# Antibody Fv design against a bacterial TusA family sulfurtransferase

The target is a bacterial sulfurtransferase TusA family protein: MTGKTAFDREVDCYGLWCPMPIVKASEEMTRMEAGSVLKIISTDSAAEEDFRAWSRKTGNAFLECTRDGELLEIYIRKGA

Starting Fv, numbered sequentially along each chain: VH: EVQLEESGPELVRPGTSVKISCKASGYTSSLPIIGWVKQRPGHGFEWIGDILMEFDLITNNEKFRGKAILTADTSSSTAYMQLSSLTSEDSAVYFCARRLPGSDKTEYWGQGTSVTVSS VL: DIVLTQAAFSNPVTLGASASISCRSSKSYNPSLPYTYLYWYLQKPGQSPQLLIYQVSNRASGAPDRFSGSGSGTDFTLRISRVEAEDVGVYYCAQQDKRTLTFGGGTKLEIK

The predicted pose of the binder on its target:
């Protein structure tokens, strides 16, 4: 049995291209506590790679990316 | 109001490199993306690439891979572009611009930097 | 790669008349996505480009209301009602497709 990954906040990046999903996620993270999970909804096929690289640079934890057609749901935990 | 100031004109020799700068000034709460474009007479505008300054996330036009290197210094609000292995085809005016694709906000453009490569 | 085609010159217009500038894209936008990243810029003589229209039809901050954009698929149009002398310059369309930004060749507005 698989359920959806739990999350605390969501940012809608449908139809946006790099680097805009990163920009919106970064802005939302400023309003989040450490340990909270951000869900990003994206249609940019390269967003998974961007968010993995961004997480490494920022000390956030990349948790999961699920894909349904062109739709990506990316989950990242805010670090300390 | 944001203003983008580019470095001054460059007269350089073939085979060398040049680094031009784009400094944001004025009151701004965000300078997330600086793009660079090249303008030559008869060739219009060519997009070189964008840099998301805070995270050094770069999107390059493949045609400029190895030619243009984009960097940034967030502490000075300055973006840089280095052009390497210069040839006469690199002679152009280079503009920087602050862009927020998908937004209804104002775009800010630098005044342009003229680069002349002469033998 | 995308190619944006513009005529090099507009049909000459008299001051106060309307002008139209066309841009044809080699790639059709997907109508099921919420954004069509098609832009219009004006470069006046000796100046940096200025954004006039974003996402096909939205006026940028500071753009006069006599500028309007329209189009879909592969065909896009910038319209200028009541052309003024200050509108002289070269008009460029630009298209973002995913991560790539492409400019048209530019159309010079001519006033008779």
């Amino acid at each position: 049995m698989t359920g959806k990954t739990a999350f605390d906040r969501e940012v809608d990046c449908y139809g946006l291209w790099c680097p805009m999903p990163i920009v919106k996620a970064s802005e939302e993270m400023t309003r989040m506590e450490a340990g909270s999970v951000l869900k990003i909804i994206s249609t940019d096929s390269a967003a998974e790679e961007d968010f993995r690289a961004w997480s490494r640079k920022t000390g956030n934890a990349f948790l999961e990316c699920t894909r349904d057609g062109e739709l990506l749901e990316i989950y990242i935990r805010k670090g300390a | 109001e944001v203003q983008l100031e580019e470095s001054g004109p460059e007269l350089v020799r073939p085979g060398t490199s040049v680094k031009i700068s784009c400094k944001a000034s004025g009151y701004t709460s965000s300078l997330p993306i600086i793009g660079w474009v090249k303008q030559r007479p008869g060739h219009g505008f060519e997009w070189i690439g964008d840099i998301l300054m805070e995270f050094d996330l770069i999107t390059n036009n493949e045609k400029f891979r190895g030619k243009a290197i984009l960097t940034a210094d967030t502490s000075s609000s300055t973006a840089y572009m280095q052009l390497s292995s210069l040839t006469s085809e690199d002679s152009a005016v280079y503009f920087c611009a602050r862009r927020l694709p998908g937004s209804d906000k104002t775009e800010y453009w630098g005044q342009g930097t003229s680069v002349t490569v002469s033998s | 790669d995308i190619v944006l085609t513009q005529a090099a010159f507009s049909n000459p217009v008299t001051l106060g008349a309307s002008a139209s500038i066309s841009c044809r894209s080699s790639k059709s936008y997907n109508p099921s996505l919420p954004y069509t990243y098609l832009y219009w810029y004006l470069q006046k003589p000796g100046q940096s480009p200025q954004l006039l229209i974003y996402q096909v039809s939205n006026r940028a901050s500071g753009a006069p209301d006599r500028f309007s954009g329209s189009g879909s698929g592969t065909d896009f149009t910038l319209r200028i009602s009541r052309v003024e002398a200050e509108d002289v310059g070269v008009y460029y369309c630009a298209q973002q497709d995913k991560r790539t930004l492409t400019f048209g060749g530019g159309t010079k507005l001519e006033i008779k």

Every structure here, and every gain, loss or tie, is a computed estimate rather than a measurement.

## The light chain at target W17

The first mutant is light Y37Q, in CDR1, where the tyrosine hydrogen-bonds to the backbone of target G15 and lies against W17. It is a poorer predicted binder than the starting design. No reliable pose emerges, but glutamine may lack the flat surface that suits a tryptophan neighbor.

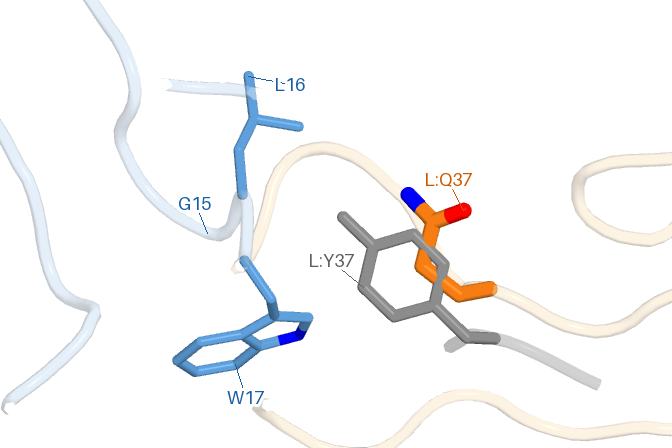
Light Y37Q beside target G15, L16 and W17, with the old side chain in gray, the new one in orange and the target in blue. These views use one predicted model apiece and draw its polar contacts as dashes; a bond that most other predictions lack is treated as absent in the text.

Heavy P101T and light K98S alter both CDR3 loops, where the proline grazes target M20 and the lysine rests on W17. The mutant ranks about level with the start and is not kept. The threonine still grazes M20, the serine keeps W17 and hydrogen-bonds to target D44, and heavy L31 reaches target V23. These new contacts bring no evident net gain.

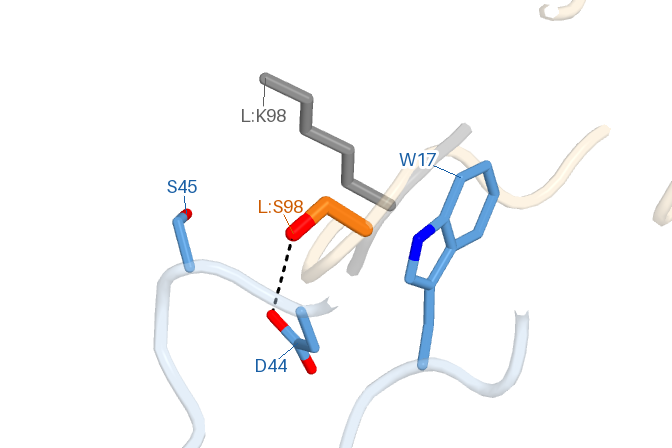
Light K98S with target W17, D44 and S45.

## Heavy CDR2 and the light-chain loops

Heavy F55Y and L57A both fall in CDR2. F55 sits against target I22, S26, W54 and T58, with a backbone hydrogen bond to K57, while L57 touches I22. The pair is expected to reduce affinity sharply, and its pose is uncertain. Shrinking leucine to alanine may strip nonpolar cover from I22, though this mutant cannot separate the changes.

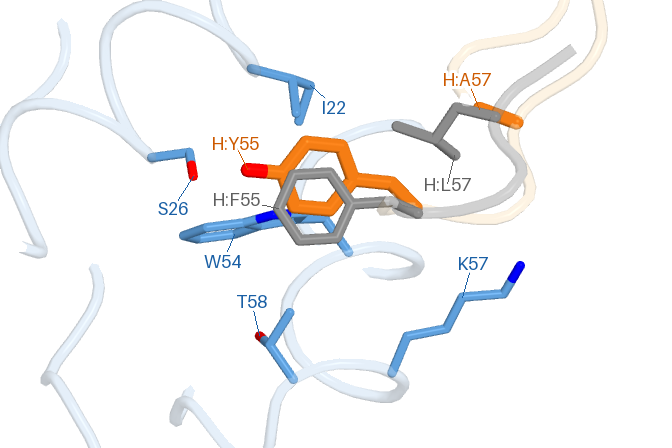
Heavy F55Y and L57A, overlaid on the earlier pose, with target I22, S26, W54, K57 and T58.

Light D97F replaces a CDR3 aspartate that has no lasting contact with the target. Predicted binding is essentially unchanged. The phenylalanine finds no partner either, which probably explains why so different a side chain matters so little.

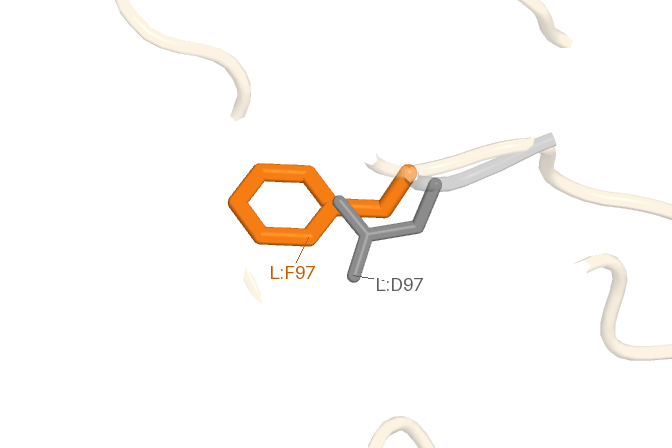
Light D97F, with no target residue near enough to show.

The next mutant pairs heavy L52V with light Y35M. The leucine spans target P19, I22 and V23, and the tyrosine covers G15 and L16. It ranks lower than the start. Valine reaches only P19 and methionine only L16, so lost packing at either site could be responsible.

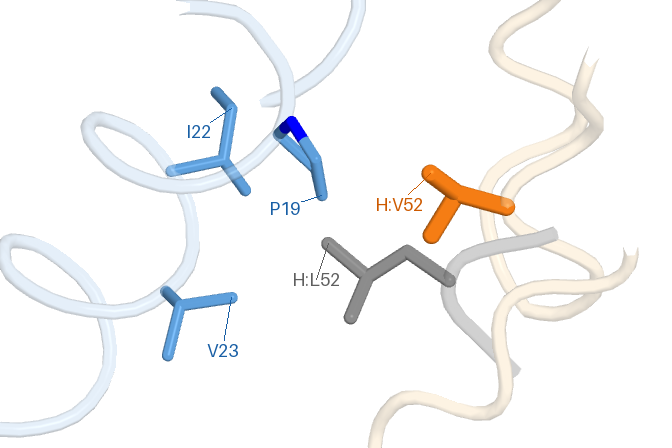
Heavy L52V with target P19, I22 and V23.

Heavy D56Y and light L33T replace an aspartate that brushes target K57 and a leucine that leans on Y14. The result is a much poorer predicted binder, with no dependable pose. Losing a negative charge near the lysine, or nonpolar surface against the tyrosine, might account for it.

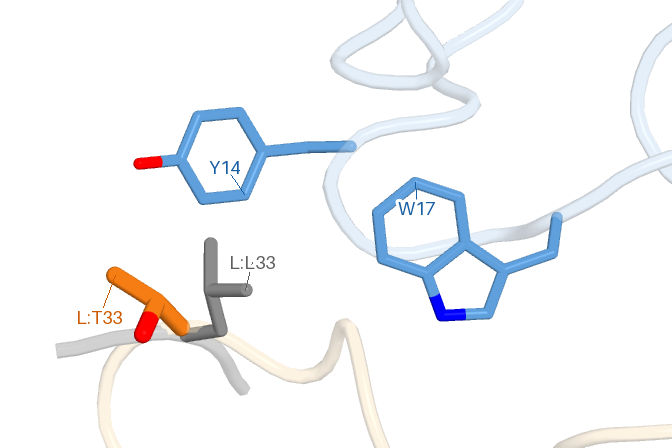
Light L33T, overlaid on the earlier pose, with target Y14 and W17.

Light Q96L changes a CDR3 glutamine at the very edge of target W17. It ranks about the same, so the starting design remains the current lead. Leucine lies more fully against the tryptophan, but that contact apparently adds little.

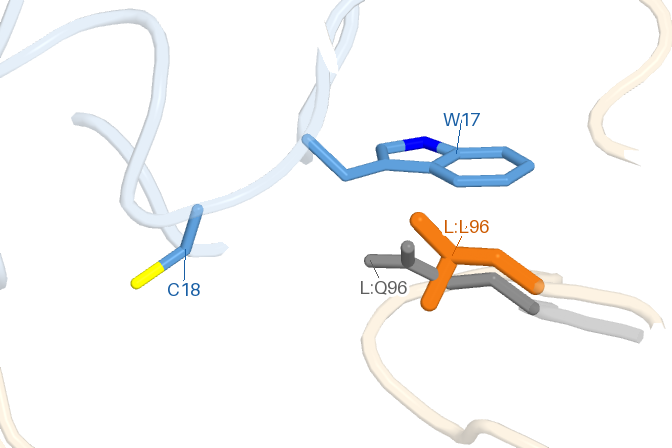
Light Q96L with target W17 and C18.

## The helical face around target I22 and W54

Heavy L57M changes the CDR2 leucine whose only partner is target I22. It is expected to enhance affinity and becomes the current lead. Methionine keeps I22 and extends to D50, W54 and K57, while heavy L31 picks up target V23. The longer, flexible side chain probably bridges the target's helices in a way leucine cannot.

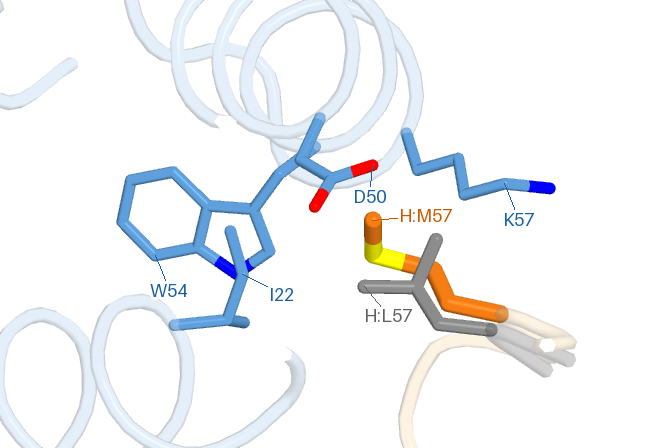
Heavy L57M with target I22, D50, W54 and K57.

Heavy F55Y and P101T are now made together on the M57 background. In the current lead, F55 contacts target I22, S26, W54 and T58, and P101 contacts V23. This mutant is a better predicted binder, and both changes carry forward.

The tyrosine keeps the ring's packing, hydrogen-bonds to S26 and shows a backbone hydrogen bond to K57, while the threonine only skims M20. A hydroxyl paired with S26 is a plausible source of the gain, although neither change is tested alone. The result also suggests that the earlier loss with F55Y owed more to L57A.

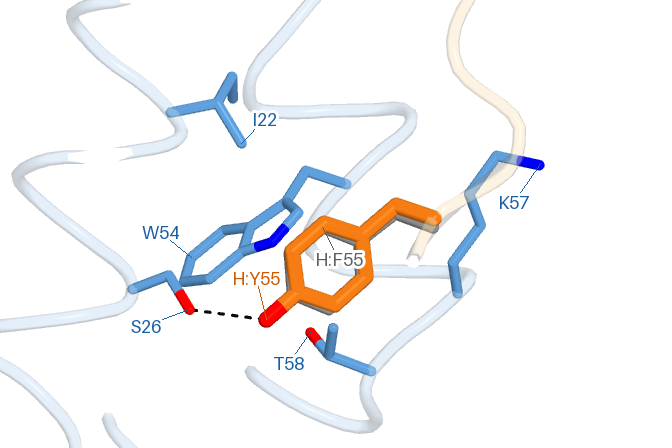
Heavy F55Y with target I22, S26, W54, K57 and T58.

Heavy I33P and T101V replace a CDR1 isoleucine resting on target P19 and the threonine that skims M20. The mutant ranks far lower than the current lead. Proline hardly reaches P19, heavy L52 loses target V23, and heavy M57 loses I22. Valine does settle against M20, light Y37 gains target L16, and light Q96 hydrogen-bonds to the backbone of target C18. The Fv seems to shift, giving up heavy-chain packing that these additions do not replace.

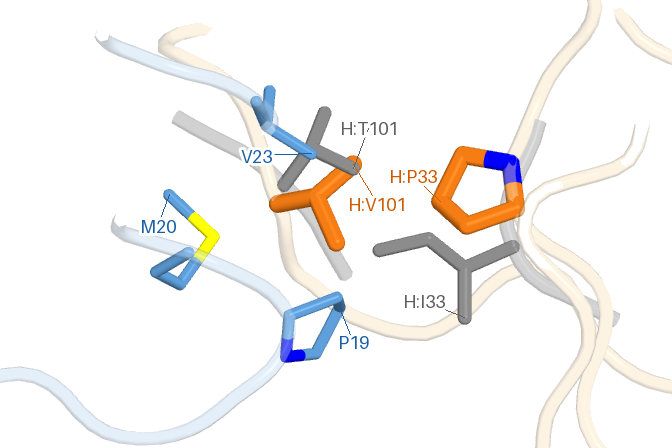
Heavy I33P and T101V with target P19, M20 and V23.

Heavy L52F and Y55I exchange aliphatic and aromatic character within CDR2. L52 covers target P19, I22 and V23, while Y55 contacts I22, S26, W54 and T58 and hydrogen-bonds to S26 and K57. A large reduction in affinity is expected. Phenylalanine misses V23, isoleucine touches only W54 and K57 without the hydrogen bonds, and heavy M57 loses target W54. Light Y37 and Q96 again gain target L16 and C18. The loop probably no longer matches the shape of the helices, through either change or both.

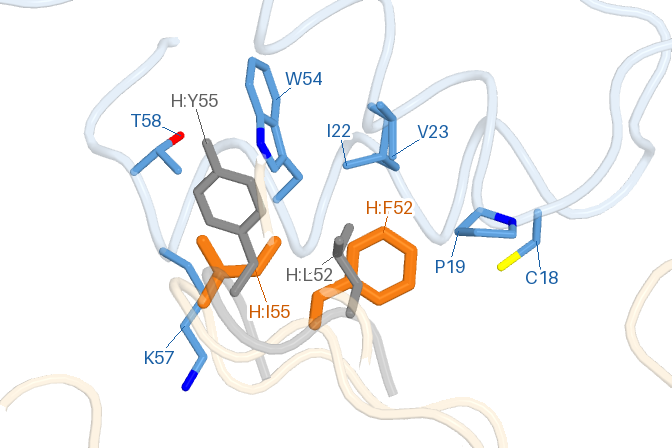
Heavy Y55I and L52F with target C18, P19, I22, V23, W54, K57 and T58.

Heavy M57I comes with light R99K. The methionine touches target I22, D50, W54 and K57, and the CDR3 arginine lies against C18 and A46 and forms a salt bridge with D50. Together they make a far poorer predicted binder. Isoleucine retains only I22 and W54, lysine loses the salt bridge and just grazes A46, and heavy L52 comes off target P19. Both replacements are chemically conservative, which suggests that reach and shape matter beyond hydrophobicity or charge alone.

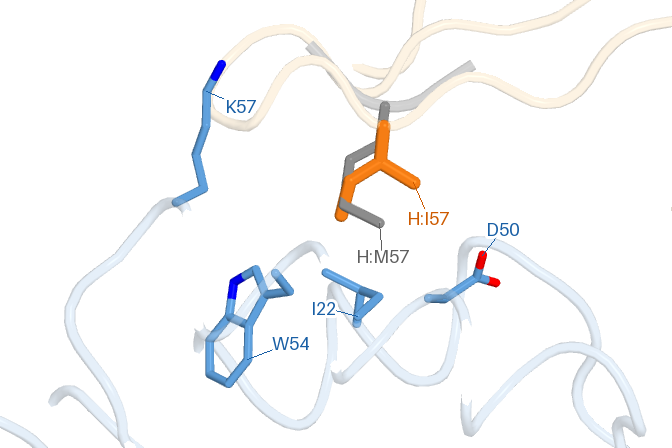
Heavy M57I with target I22, D50, W54 and K57.

## The CDR1 loops and the interface rim

Heavy P32L is combined with light Y37F. The proline has no stable target contact, while the tyrosine lies against target W17 and hydrogen-bonds to the G15 backbone. This mutant ranks higher and takes over as the current lead. Leucine makes no stable contact either, and phenylalanine keeps W17 but gives up the hydrogen bond. The contacts do not explain the gain, and either change could supply it. Taken with Y37Q, the result suggests that the ring matters more than the hydroxyl.

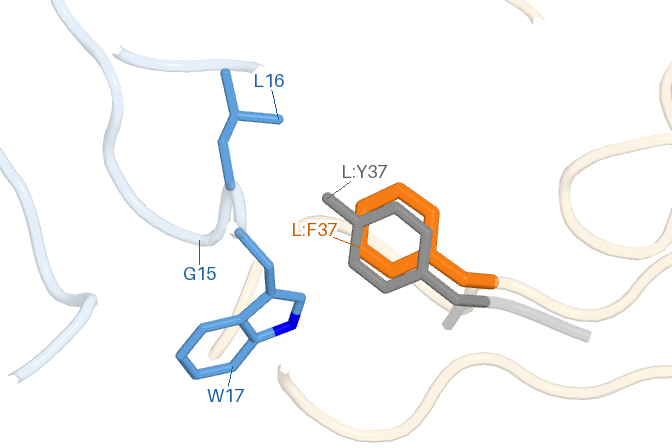
Light Y37F with target G15, L16 and W17.

Heavy S30P, in CDR1, is paired with light D97F, and neither original residue holds a contact with the target. The ranking hardly moves, and the current lead stays. Both new side chains also remain clear of the target, the likely reason they are tolerated.

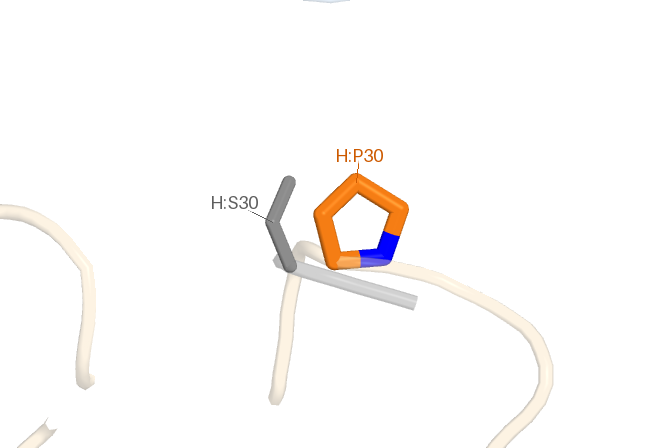
Heavy S30P, with no target residue within range.

Light Y35S replaces the CDR1 tyrosine that covers target G15 and L16. On its own, it is expected to reduce affinity greatly. Serine makes no persistent contact. Glycine leaves the target backbone exposed here, and a broad ring probably covers it in a way that neither serine nor the earlier methionine does.

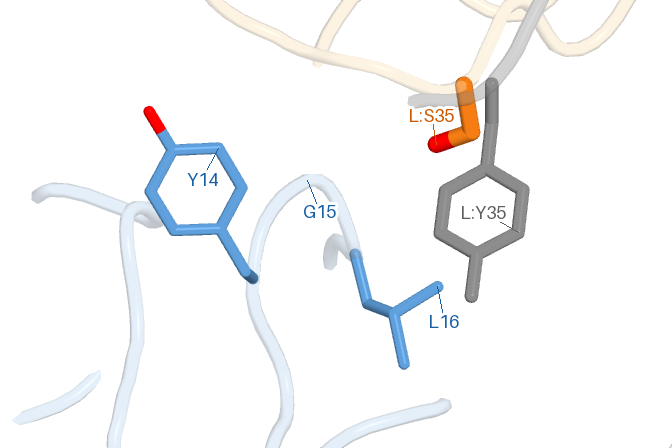
Light Y35S with target Y14, G15 and L16.

Heavy L100P and light D97F change a CDR3 leucine that just reaches target M20 and the aspartate with no target partner. The mutant is a comparable predicted binder and is not adopted. Proline touches M20 just as lightly and phenylalanine stays out of contact, so there seems little to gain or lose.

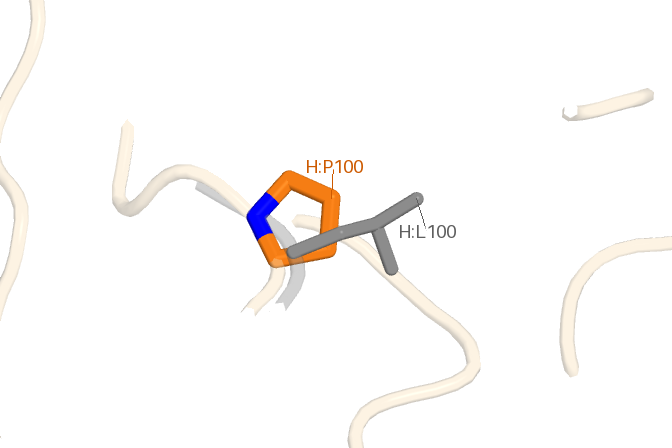
Heavy L100P, with no target residue close enough to draw.

Light D97F is made alone on the current lead, where the aspartate still has no steady partner. No appreciable effect on affinity is expected. The ring again fails to engage the target, consistent with a position outside the binding surface.

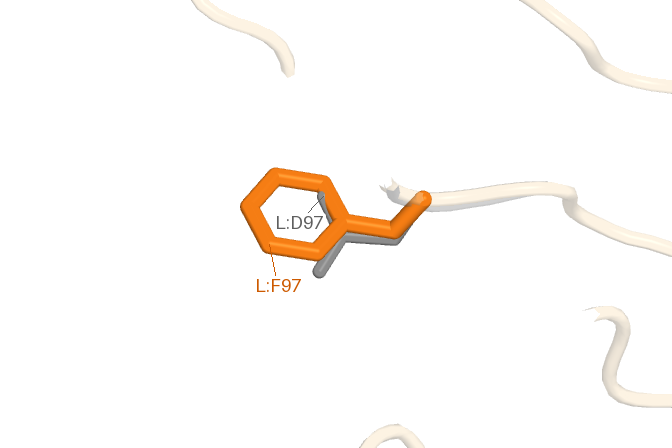
Light D97F, with no target residue nearby to show.

## The whole interface

The best design carries heavy P32L, F55Y, L57M and P101T with light Y37F. It is a far better predicted binder than the start, and its interface is modelled with confidence.

Its sequence is: VH: EVQLEESGPELVRPGTSVKISCKASGYTSSLLIIGWVKQRPGHGFEWIGDILMEYDMITNNEKFRGKAILTADTSSSTAYMQLSSLTSEDSAVYFCARRLTGSDKTEYWGQGTSVTVSS VL: DIVLTQAAFSNPVTLGASASISCRSSKSYNPSLPYTFLYWYLQKPGQSPQLLIYQVSNRASGAPDRFSGSGSGTDFTLRISRVEAEDVGVYYCAQQDKRTLTFGGGTKLEIK

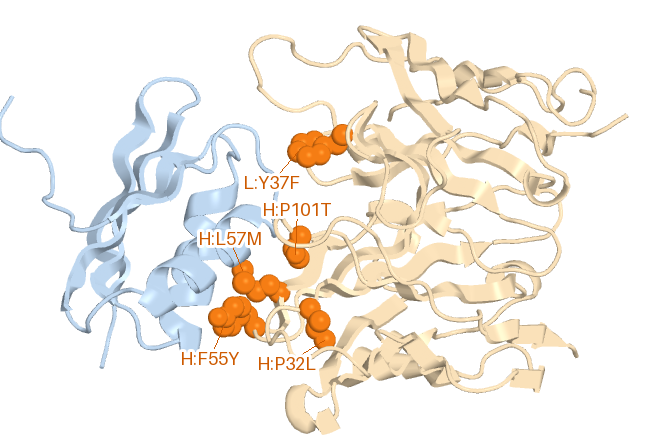
The final complex, with the target in pale blue, the binder in pale orange and side chains that differ from the start as orange spheres.

## What the target wants

On the target's helices, the predictions favor close nonpolar packing from heavy CDR2. Heavy 57 suits a long, flexible methionine reaching target I22, D50 and W54, the only gain traced to a single change. Heavy 55 suits an aromatic ring, with tyrosine able to hydrogen-bond to target S26. Heavy L52 and I33 cover target P19, with L52 extending to I22 and V23, and heavy L31 lies along V23, S26 and E27.

On the target loop from Y14 to C18, the predictions favor rings: light Y35 over G15 and L16, and an aromatic at light 37 against W17, where the hydroxyl appears dispensable. Light L33 and P34 cover target Y14. Light R99 supplies the charge pairing, with salt bridges to target D44 and D50.

The predictions argue against serine at light 35 and glutamine at light 37. On the weaker evidence of paired changes, they also disfavor short or beta-branched residues at heavy 52, 55 and 57, proline at heavy 33, threonine at light 33, tyrosine at heavy 56 and lysine at light 99. The changes tried at heavy 30 and 100 and light 96 to 98 offer little predicted benefit.